The target is 1-acyl-sn-glycerol-3-phosphate acyltransferase from Luteolibacter yonseiensis.

Target sequence: MRWIYWLGWMSFGAAFRTLFGMRVTGEENLISEGPVLVASNHQSFLDPPLIGNLYKTEMTYLARKTLFTGMGAWLYPRWNAIPVDQDRPDMGSLKTIIRKLKEGERVLVFPEGERTLDGNIGKAAPGIGLVAVKSGAVIQPVRISGAREALPRGSGKIRFARITVAVGKPIRLTEEDTRGDAKENYDRIAKRIMAAIEEL

Starting nanobody, numbered sequentially along its chain: QVQLQESGGGLVQSGGSLRLSCAASRNISELFEIGWYRQAPGNQRELVASIFKDGGTKYVDSVKGRFTISRDIAENTVYLQMNSLNPEDTAVYYCKGELLGYDSDEDYWGKGTQVTVSS

Predicted starting complex, target first:
């Protein structure tokens, strides 16, 4: 783990446990090695470091390309964030994720595509099914509760709130899951992933 | 459609070298990934080496330092230089190309070329 990533990991980890009472359930389900597609609901700007803190090795994050300016150009690559081009088709981001998973990395994805306004689980973007099938990676569903209250969307203020992170059972696709029409399989698998998150 | 044709396989003694070629019918720079898989008798097909659209490469651990994947975009050809071969490298080597898209997601396989390494 790179030292600047480690500093961020320690700092956020200490803050989450001291200020937000971070509680993790399902830790026995964590996949510690190999390529893992980590799929989580999205409530807050805090979500990436919350989920990254579950693992003792680096997580790969996708971040808006516009954040990689000034100090961000130095910082975010060192936090293992990869810029994505908002002006490119969604396919560009999906290819980046698939590439990283094929390289053996752990990649965080929010299947909803954006934070929901009411904190409920949104609809899955169809592309997570494509990523799951083409990468062959084990899928780790994760659900975050309380993070929206700690740092509400659009707010720059941090509030004291209890945060819970639930780790679901791994999903491993089988040969049966990939038989037949590819587009129908991608949709079905995306819905399966969202359902697994919802049940947490 | 992408058609892939392997060549360069054969019989070689342990410690020897071979160079495999994979000629593609279309511009290989458009593929998300192109590379080499191998299948020994009784085993499943496994990745050996691949090259991504941006030129990045990936190798299975057992061939690192011995095998080198490269490409010639002008010739639409991908090469696998295999050095320090041993009998465990004996297999049918397949070229695979991958286009990646929602409506155009296709995998293309060559027919394979036999590589045999004698002790």

The structures, and whether each change helps or hurts binding, are computational predictions that no measurement has confirmed.

The first round makes E106Y in CDR3, and predicted binding is reduced. The binder's Glu106 has no lasting contact with the target, and the tyrosine variant cannot be placed reliably, so the contacts offer no explanation. The starting design remains the running best.

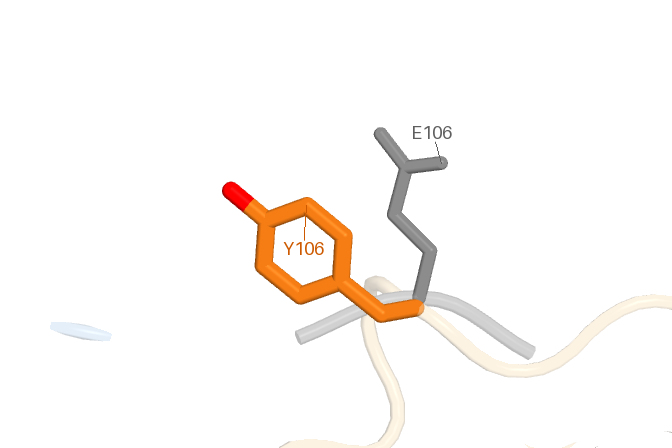
E106Y laid onto the earlier pose, with the old side chain gray and the new one orange; target residues, blue in these close-ups, are too distant to appear here. Here and below, any dashes link polar atoms that lie close in one sampled model; the text follows the consensus of the predictions, so the two can differ.

Next comes E98S/Y102K, also in CDR3, and this variant is predicted to bind worse. The binder's Glu98 forms salt bridges with the target's Lys102 and Lys134, while its Tyr102 rests against the target's Met91 and Leu94. The variant has no dependable pose. Serine cannot supply the negative charge, and lysine would bring a positive one to a hydrophobic patch, so either could be responsible. Neither is kept.

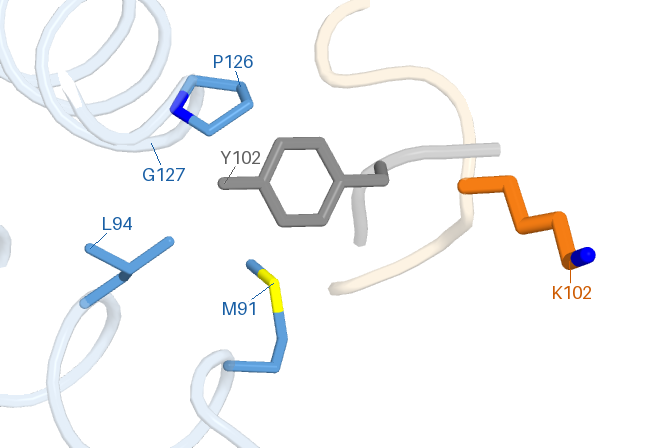
Y102K laid onto the earlier pose, beside the target's Met91, Leu94, Pro126 and Gly127.

With K53D in CDR2, predicted binding is improved. The binder's Lys53 has no stable partner, whereas the aspartate pairs with the target's Lys95 and Arg99. Reversing the charge beside these basic residues probably turns an unfavorable neighbor into an attractive one. The rest of the binder adjusts: Asp54 now leans on the target's Arg99, and Tyr102 reaches the target's Leu130 and hydrogen bonds to the backbone of Pro126. Meanwhile the binder's Leu100 gives up its contact with Met91 and its backbone hydrogen bond to Lys95. This design becomes the running best.

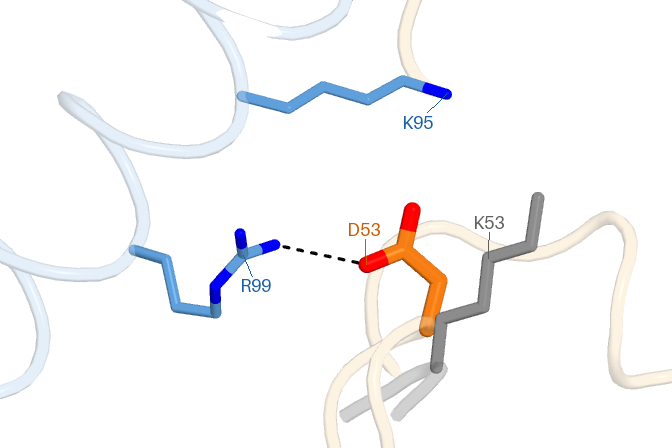
K53D with the target's Lys95 and Arg99.

F52Q/K58W, both in CDR2, gives a design that is predicted to bind worse. In the running best, Phe52 lies against the target's Arg99 and Lys102, and the binder's Lys58 touches that same lysine and donates a hydrogen bond to its backbone. No reliable pose emerges for the variant. Losing the aromatic ring at 52 or replacing a flexible donor with a bulky ring at 58 could each do harm, and both changes are dropped.

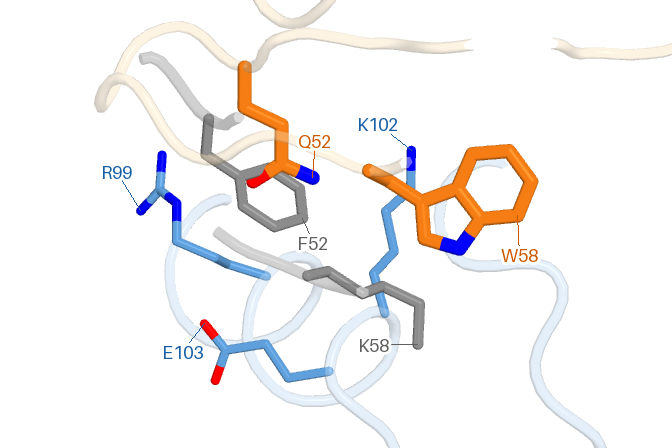
F52Q/K58W near the target's Arg99, Lys102 and Glu103.

T57Y, in the same loop, leaves predicted binding essentially unchanged. Neither threonine nor tyrosine engages the target consistently, so the larger ring seems to have nothing to work with. The hydrogen bond from the binder's Tyr102 to the target's Pro126 disappears at no evident cost. Thr57 stays.

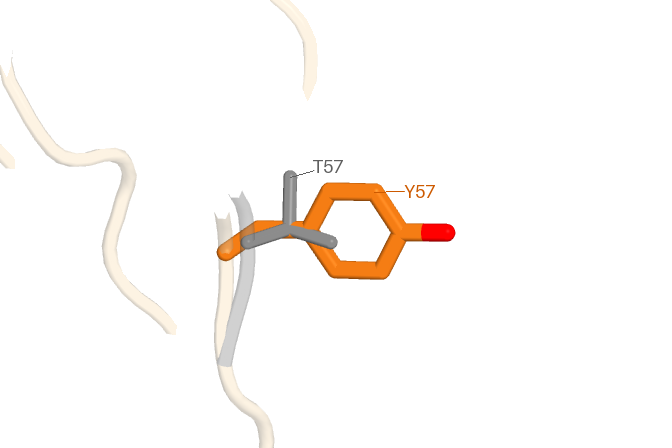
T57Y, with no target residue near enough to draw.

The following round combines G56T in CDR2 with G101S in CDR3, and predicted binding is improved. Gly56 has no persistent contact, while the threonine grazes the target's Arg99 and Glu103. Gly101 brushes the target's Met91, and the serine brushes Leu130 and Tyr186 instead. The binder's Tyr102 gains contact with the target's Gly127 but loses its hydrogen bond to Pro126, and the binder's Asp105 loses its packing against Lys134 and its hydrogen bond to Tyr186. These exchanges hardly account for the gain. Replacing glycines may steady the loops, though neither change can be credited alone. Both enter the running best.

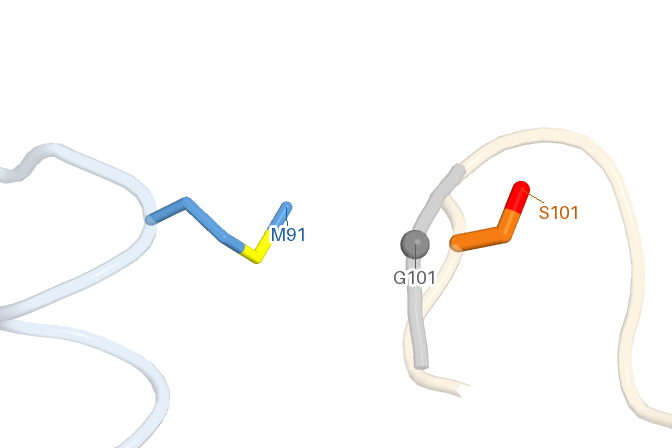
G101S beside the target's Met91.

S101V then revisits CDR3, and the variant is predicted to bind worse. Like serine, valine only skims the target's Leu130 and Tyr186, now along with Met91, and the binder's Asp103 gains contact with the target's Lys183. Nothing here explains the loss directly, although a branched side chain with no hydroxyl may suit the loop less well. Ser101 is retained.

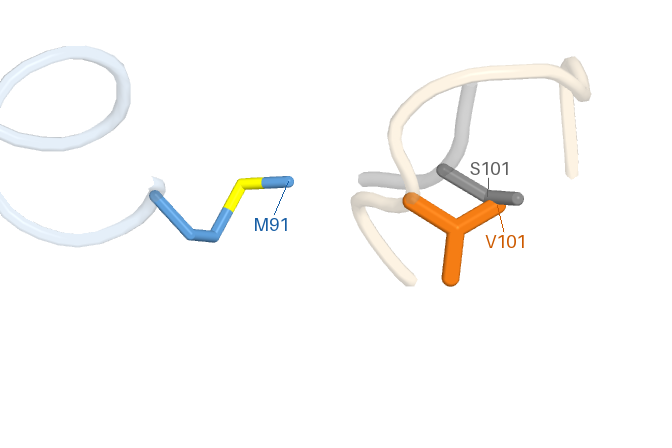
S101V next to the target's Met91.

After D105G in CDR3, predicted binding is about the same. The aspartate's salt bridge to the target's Lys134 gives way to a hydrogen bond from the glycine backbone. The binder's Glu98 and Asp107 also pair with that lysine, which may be why this charge can be spared. The running best keeps Asp105.

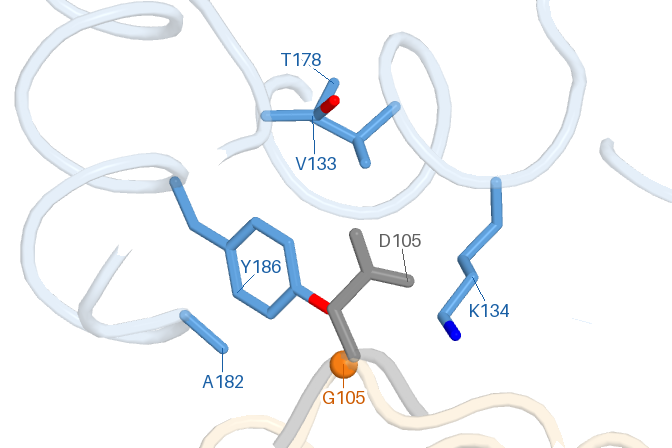
D105G with the target's Val133, Lys134, Thr178, Ala182 and Tyr186.

K58R/L99V, spanning CDR2 and CDR3, is predicted to bind better. Arginine preserves the hydrogen bond that the binder's Lys58 makes to the backbone of the target's Lys102, and it also packs against that residue, despite bringing like charges together. Valine at 99, like the leucine before it, only just reaches the target's Lys134. The binder's Thr56 now settles against the target's Arg99. The visible gains lie in CDR2, where the broad guanidinium group may fit more snugly, but an effect of valine on CDR3 cannot be excluded. The pair is carried into the running best.

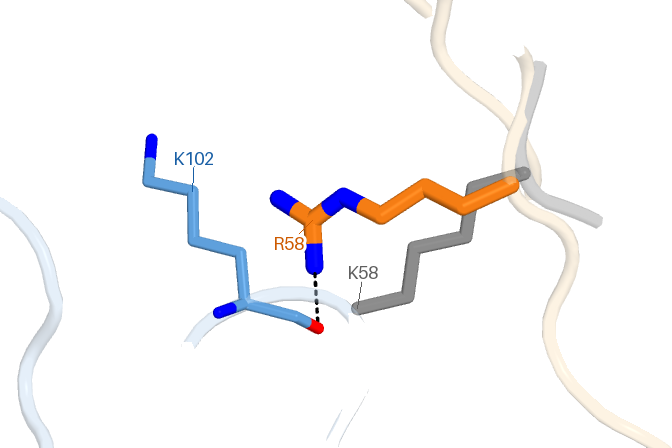
K58R with the target's Lys102.

With F52E in CDR2, predicted binding is sharply reduced. The glutamate still touches the target's Arg99 and even forms a salt bridge with it, but the phenylalanine's contact with Lys102 is gone. The binder's Thr56 also comes away from Arg99, and its Arg58 loses the backbone hydrogen bond. The ring apparently supplies a broad surface for the long stems of these basic side chains, which an added charge cannot replace. This fits the earlier result with glutamine, and Phe52 stays.

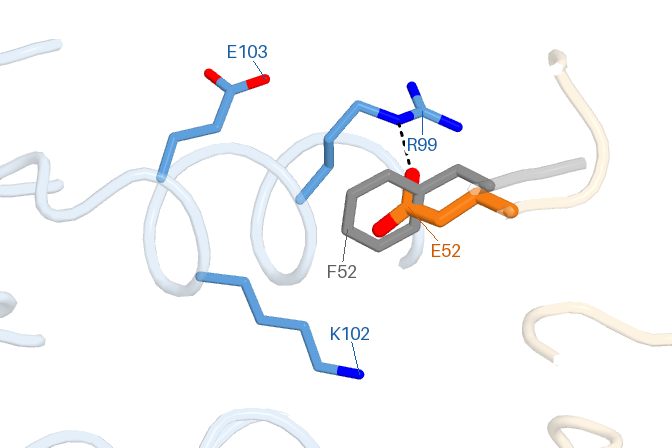
F52E among the target's Arg99, Lys102 and Glu103.

F32W/E33Y alters CDR1, and the design is predicted to bind worse. Phe32 sits on the target's Lys95, Ile98 and Arg99, and tryptophan trades the Arg99 contact for one with Lys102. Tyrosine at 33 rests on that lysine but forfeits the glutamate's salt bridge to it. In CDR2, Asp54 stops packing against the target's Arg99, and Arg58 swaps its hydrogen bond to Lys102 for a salt bridge with the target's Glu103. The lost charge or the added bulk could be to blame, and neither change is adopted.

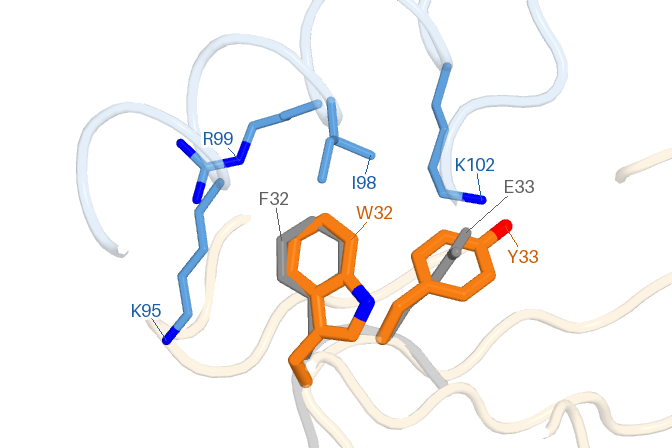
F32W/E33Y with the target's Lys95, Ile98, Arg99 and Lys102.

For E33D on its own, predicted binding is effectively unchanged. The shorter acid still forms the salt bridge with the target's Lys102, suggesting that exact length matters little as long as the charge can reach. The binder's Thr56 loses contact with the target's Arg99 without apparent penalty. Glu33 remains in the running best.

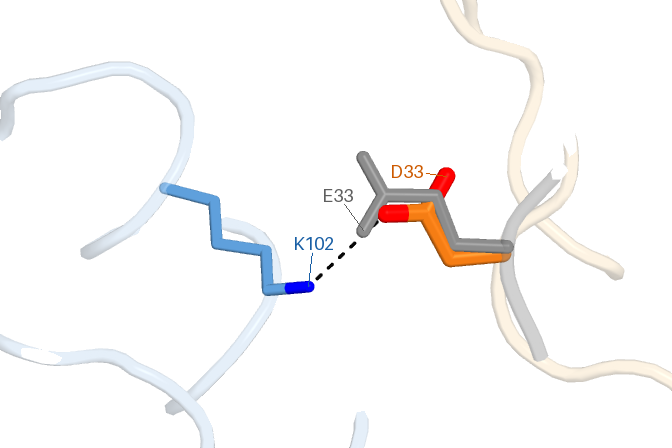
E33D with the target's Lys102.

D103S in CDR3 is predicted to bind about as well as the running best. Aspartate and serine both make only glancing contact with the target's Ala182 and Lys183, so the charge probably contributes little at this edge of the interface. The contact between the binder's Thr56 and the target's Arg99 lapses again. The change is not kept.

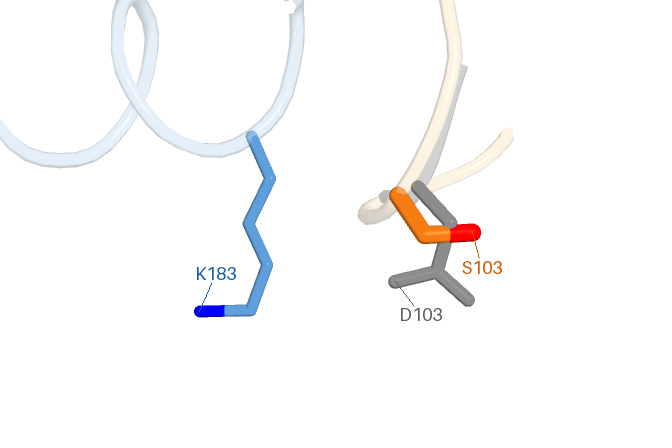
D103S near the target's Lys183.

R58K/S101G restores two starting residues, and the result is predicted to bind much worse. Lysine keeps the hydrogen bond to the backbone of the target's Lys102 but lacks the arginine's packing. Glycine stays in light contact with the target's Leu130 and Tyr186 and no longer brushes Met91. These differences are small for so large a drop. At least one of Arg58 and Ser101 seems to matter considerably, though this round cannot say which, and both stay.

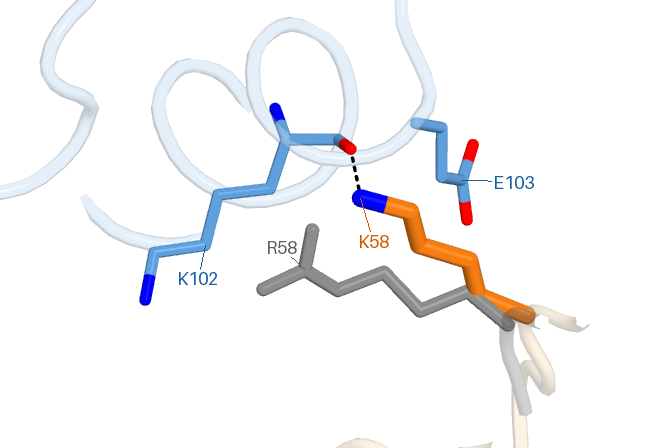
R58K beside the target's Lys102 and Glu103.

D53M/L100Y changes CDR2 and CDR3 together, and predicted binding is greatly reduced. In the running best, Asp53 pairs with the target's Lys95, and Leu100 nestles among the target's Met91, Lys95, Ile98 and Lys134. The variant's position on the target is too uncertain to read contacts from. Methionine cannot form the salt bridge, and tyrosine may be too large for the leucine's space, but their shares cannot be separated. Both are set aside.

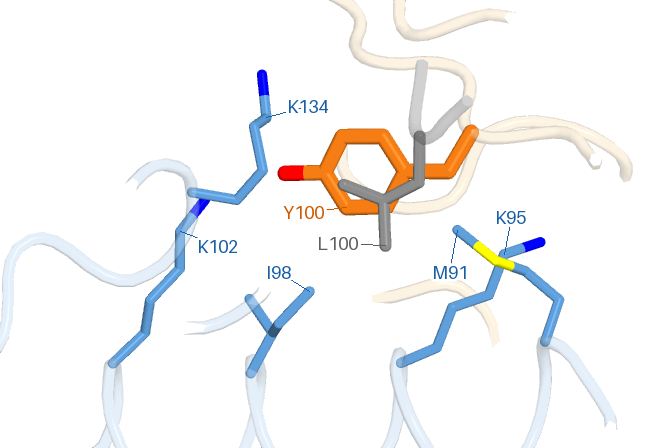
L100Y with the target's Met91, Lys95, Ile98, Lys102 and Lys134.

Y102L/E106N, within CDR3, leaves predicted binding roughly unchanged. The binder's Tyr102 covers the target's Met91, Leu94, Pro126 and Leu130, of which leucine retains only Leu130. Asparagine at 106 loses the glutamate's faint contact with the target's Lys134, and the binder's Thr56 parts from Arg99. A new salt bridge between the binder's Asp103 and the target's Lys183 may offset these losses. The running best stands.

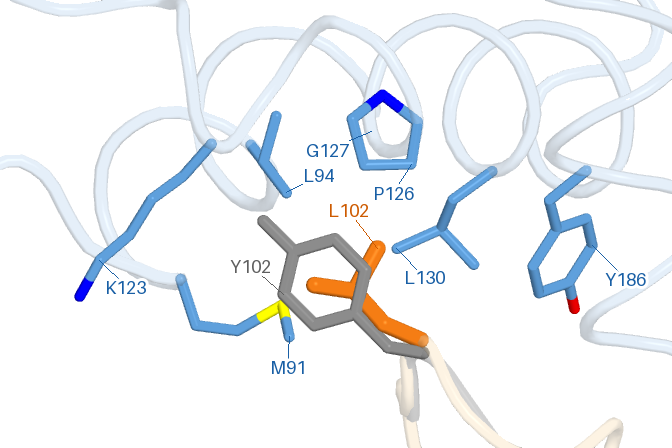
Y102L with the target's Met91, Leu94, Pro126, Gly127, Leu130 and Tyr186.

With V99I/Y102P, again in CDR3, predicted binding is much as before. Isoleucine loses the valine's marginal contact with the target's Lys134, and proline touches only Met91 of the patch the tyrosine covers. Once more the binder's Asp103 pairs with the target's Lys183, and its Thr56 leaves Arg99. Together with the leucine result, this suggests that binder position 102 tolerates smaller nonpolar residues, at least alongside these other changes. Neither change is carried forward.

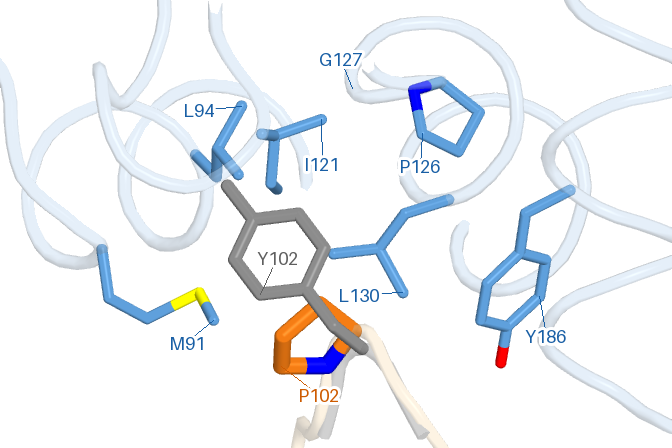
Y102P with the target's Met91, Leu94, Pro126, Gly127, Leu130 and Tyr186.

The best design overall is the one reached in the K58R/L99V round, carrying K53D/G56T/K58R/L99V/G101S. It is predicted to bind far better than the starting nanobody, with moderate confidence in the modelled interface.

Its sequence is: QVQLQESGGGLVQSGGSLRLSCAASRNISELFEIGWYRQAPGNQRELVASIFDDGTTRYVDSVKGRFTISRDIAENTVYLQMNSLNPEDTAVYYCKGEVLSYDSDEDYWGKGTQVTVSS

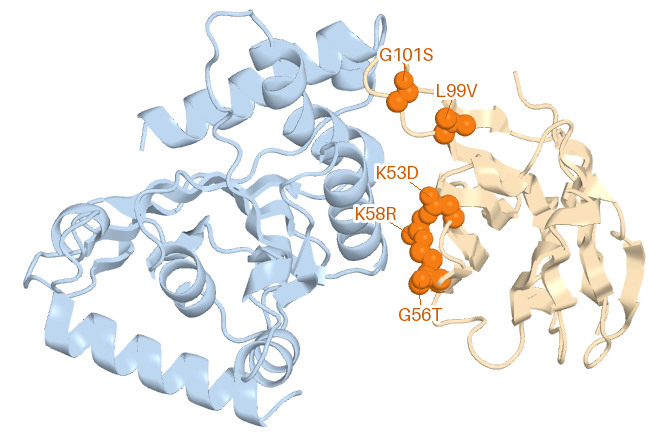
The whole final complex, with the target pale blue, the binder pale orange and the side chains that differ from the start as orange spheres.

The target presents a helical surface where basic residues (Lys95, Arg99, Lys102 and Lys134) adjoin hydrophobic ones (Met91, Leu94, Ile98 and Leu130), and the predictions favor a binder that supplies both acids and nonpolar packing. The clearest case for an acid is the binder's Asp53, facing Lys95. The binder's Asp54 meets Arg99, its Glu33 and Glu98 meet Lys102, and its Glu98, Asp105 and Asp107 surround Lys134. Aspartate serves as well as glutamate at 33, and the charges at 103 and 105 can each be spared.

For packing, the predictions favor the binder's Phe52 across Arg99 and Lys102. Its Phe32 and Leu100 around Ile98 are also worth keeping, though they are only ever changed alongside other residues. Binder position 102 accepts tyrosine, leucine or proline against the hydrophobic patch. Thr56, Arg58, Val99 and Ser101 are best kept as a set, since their individual contributions are unresolved.

On the binder, the predictions argue against lysine at 53, valine at 101, tyrosine at 106 and, less certainly, larger rings at 32, 33, 58 and 100. They argue strongly against trading Phe52 for an acid, even though that makes a new salt bridge.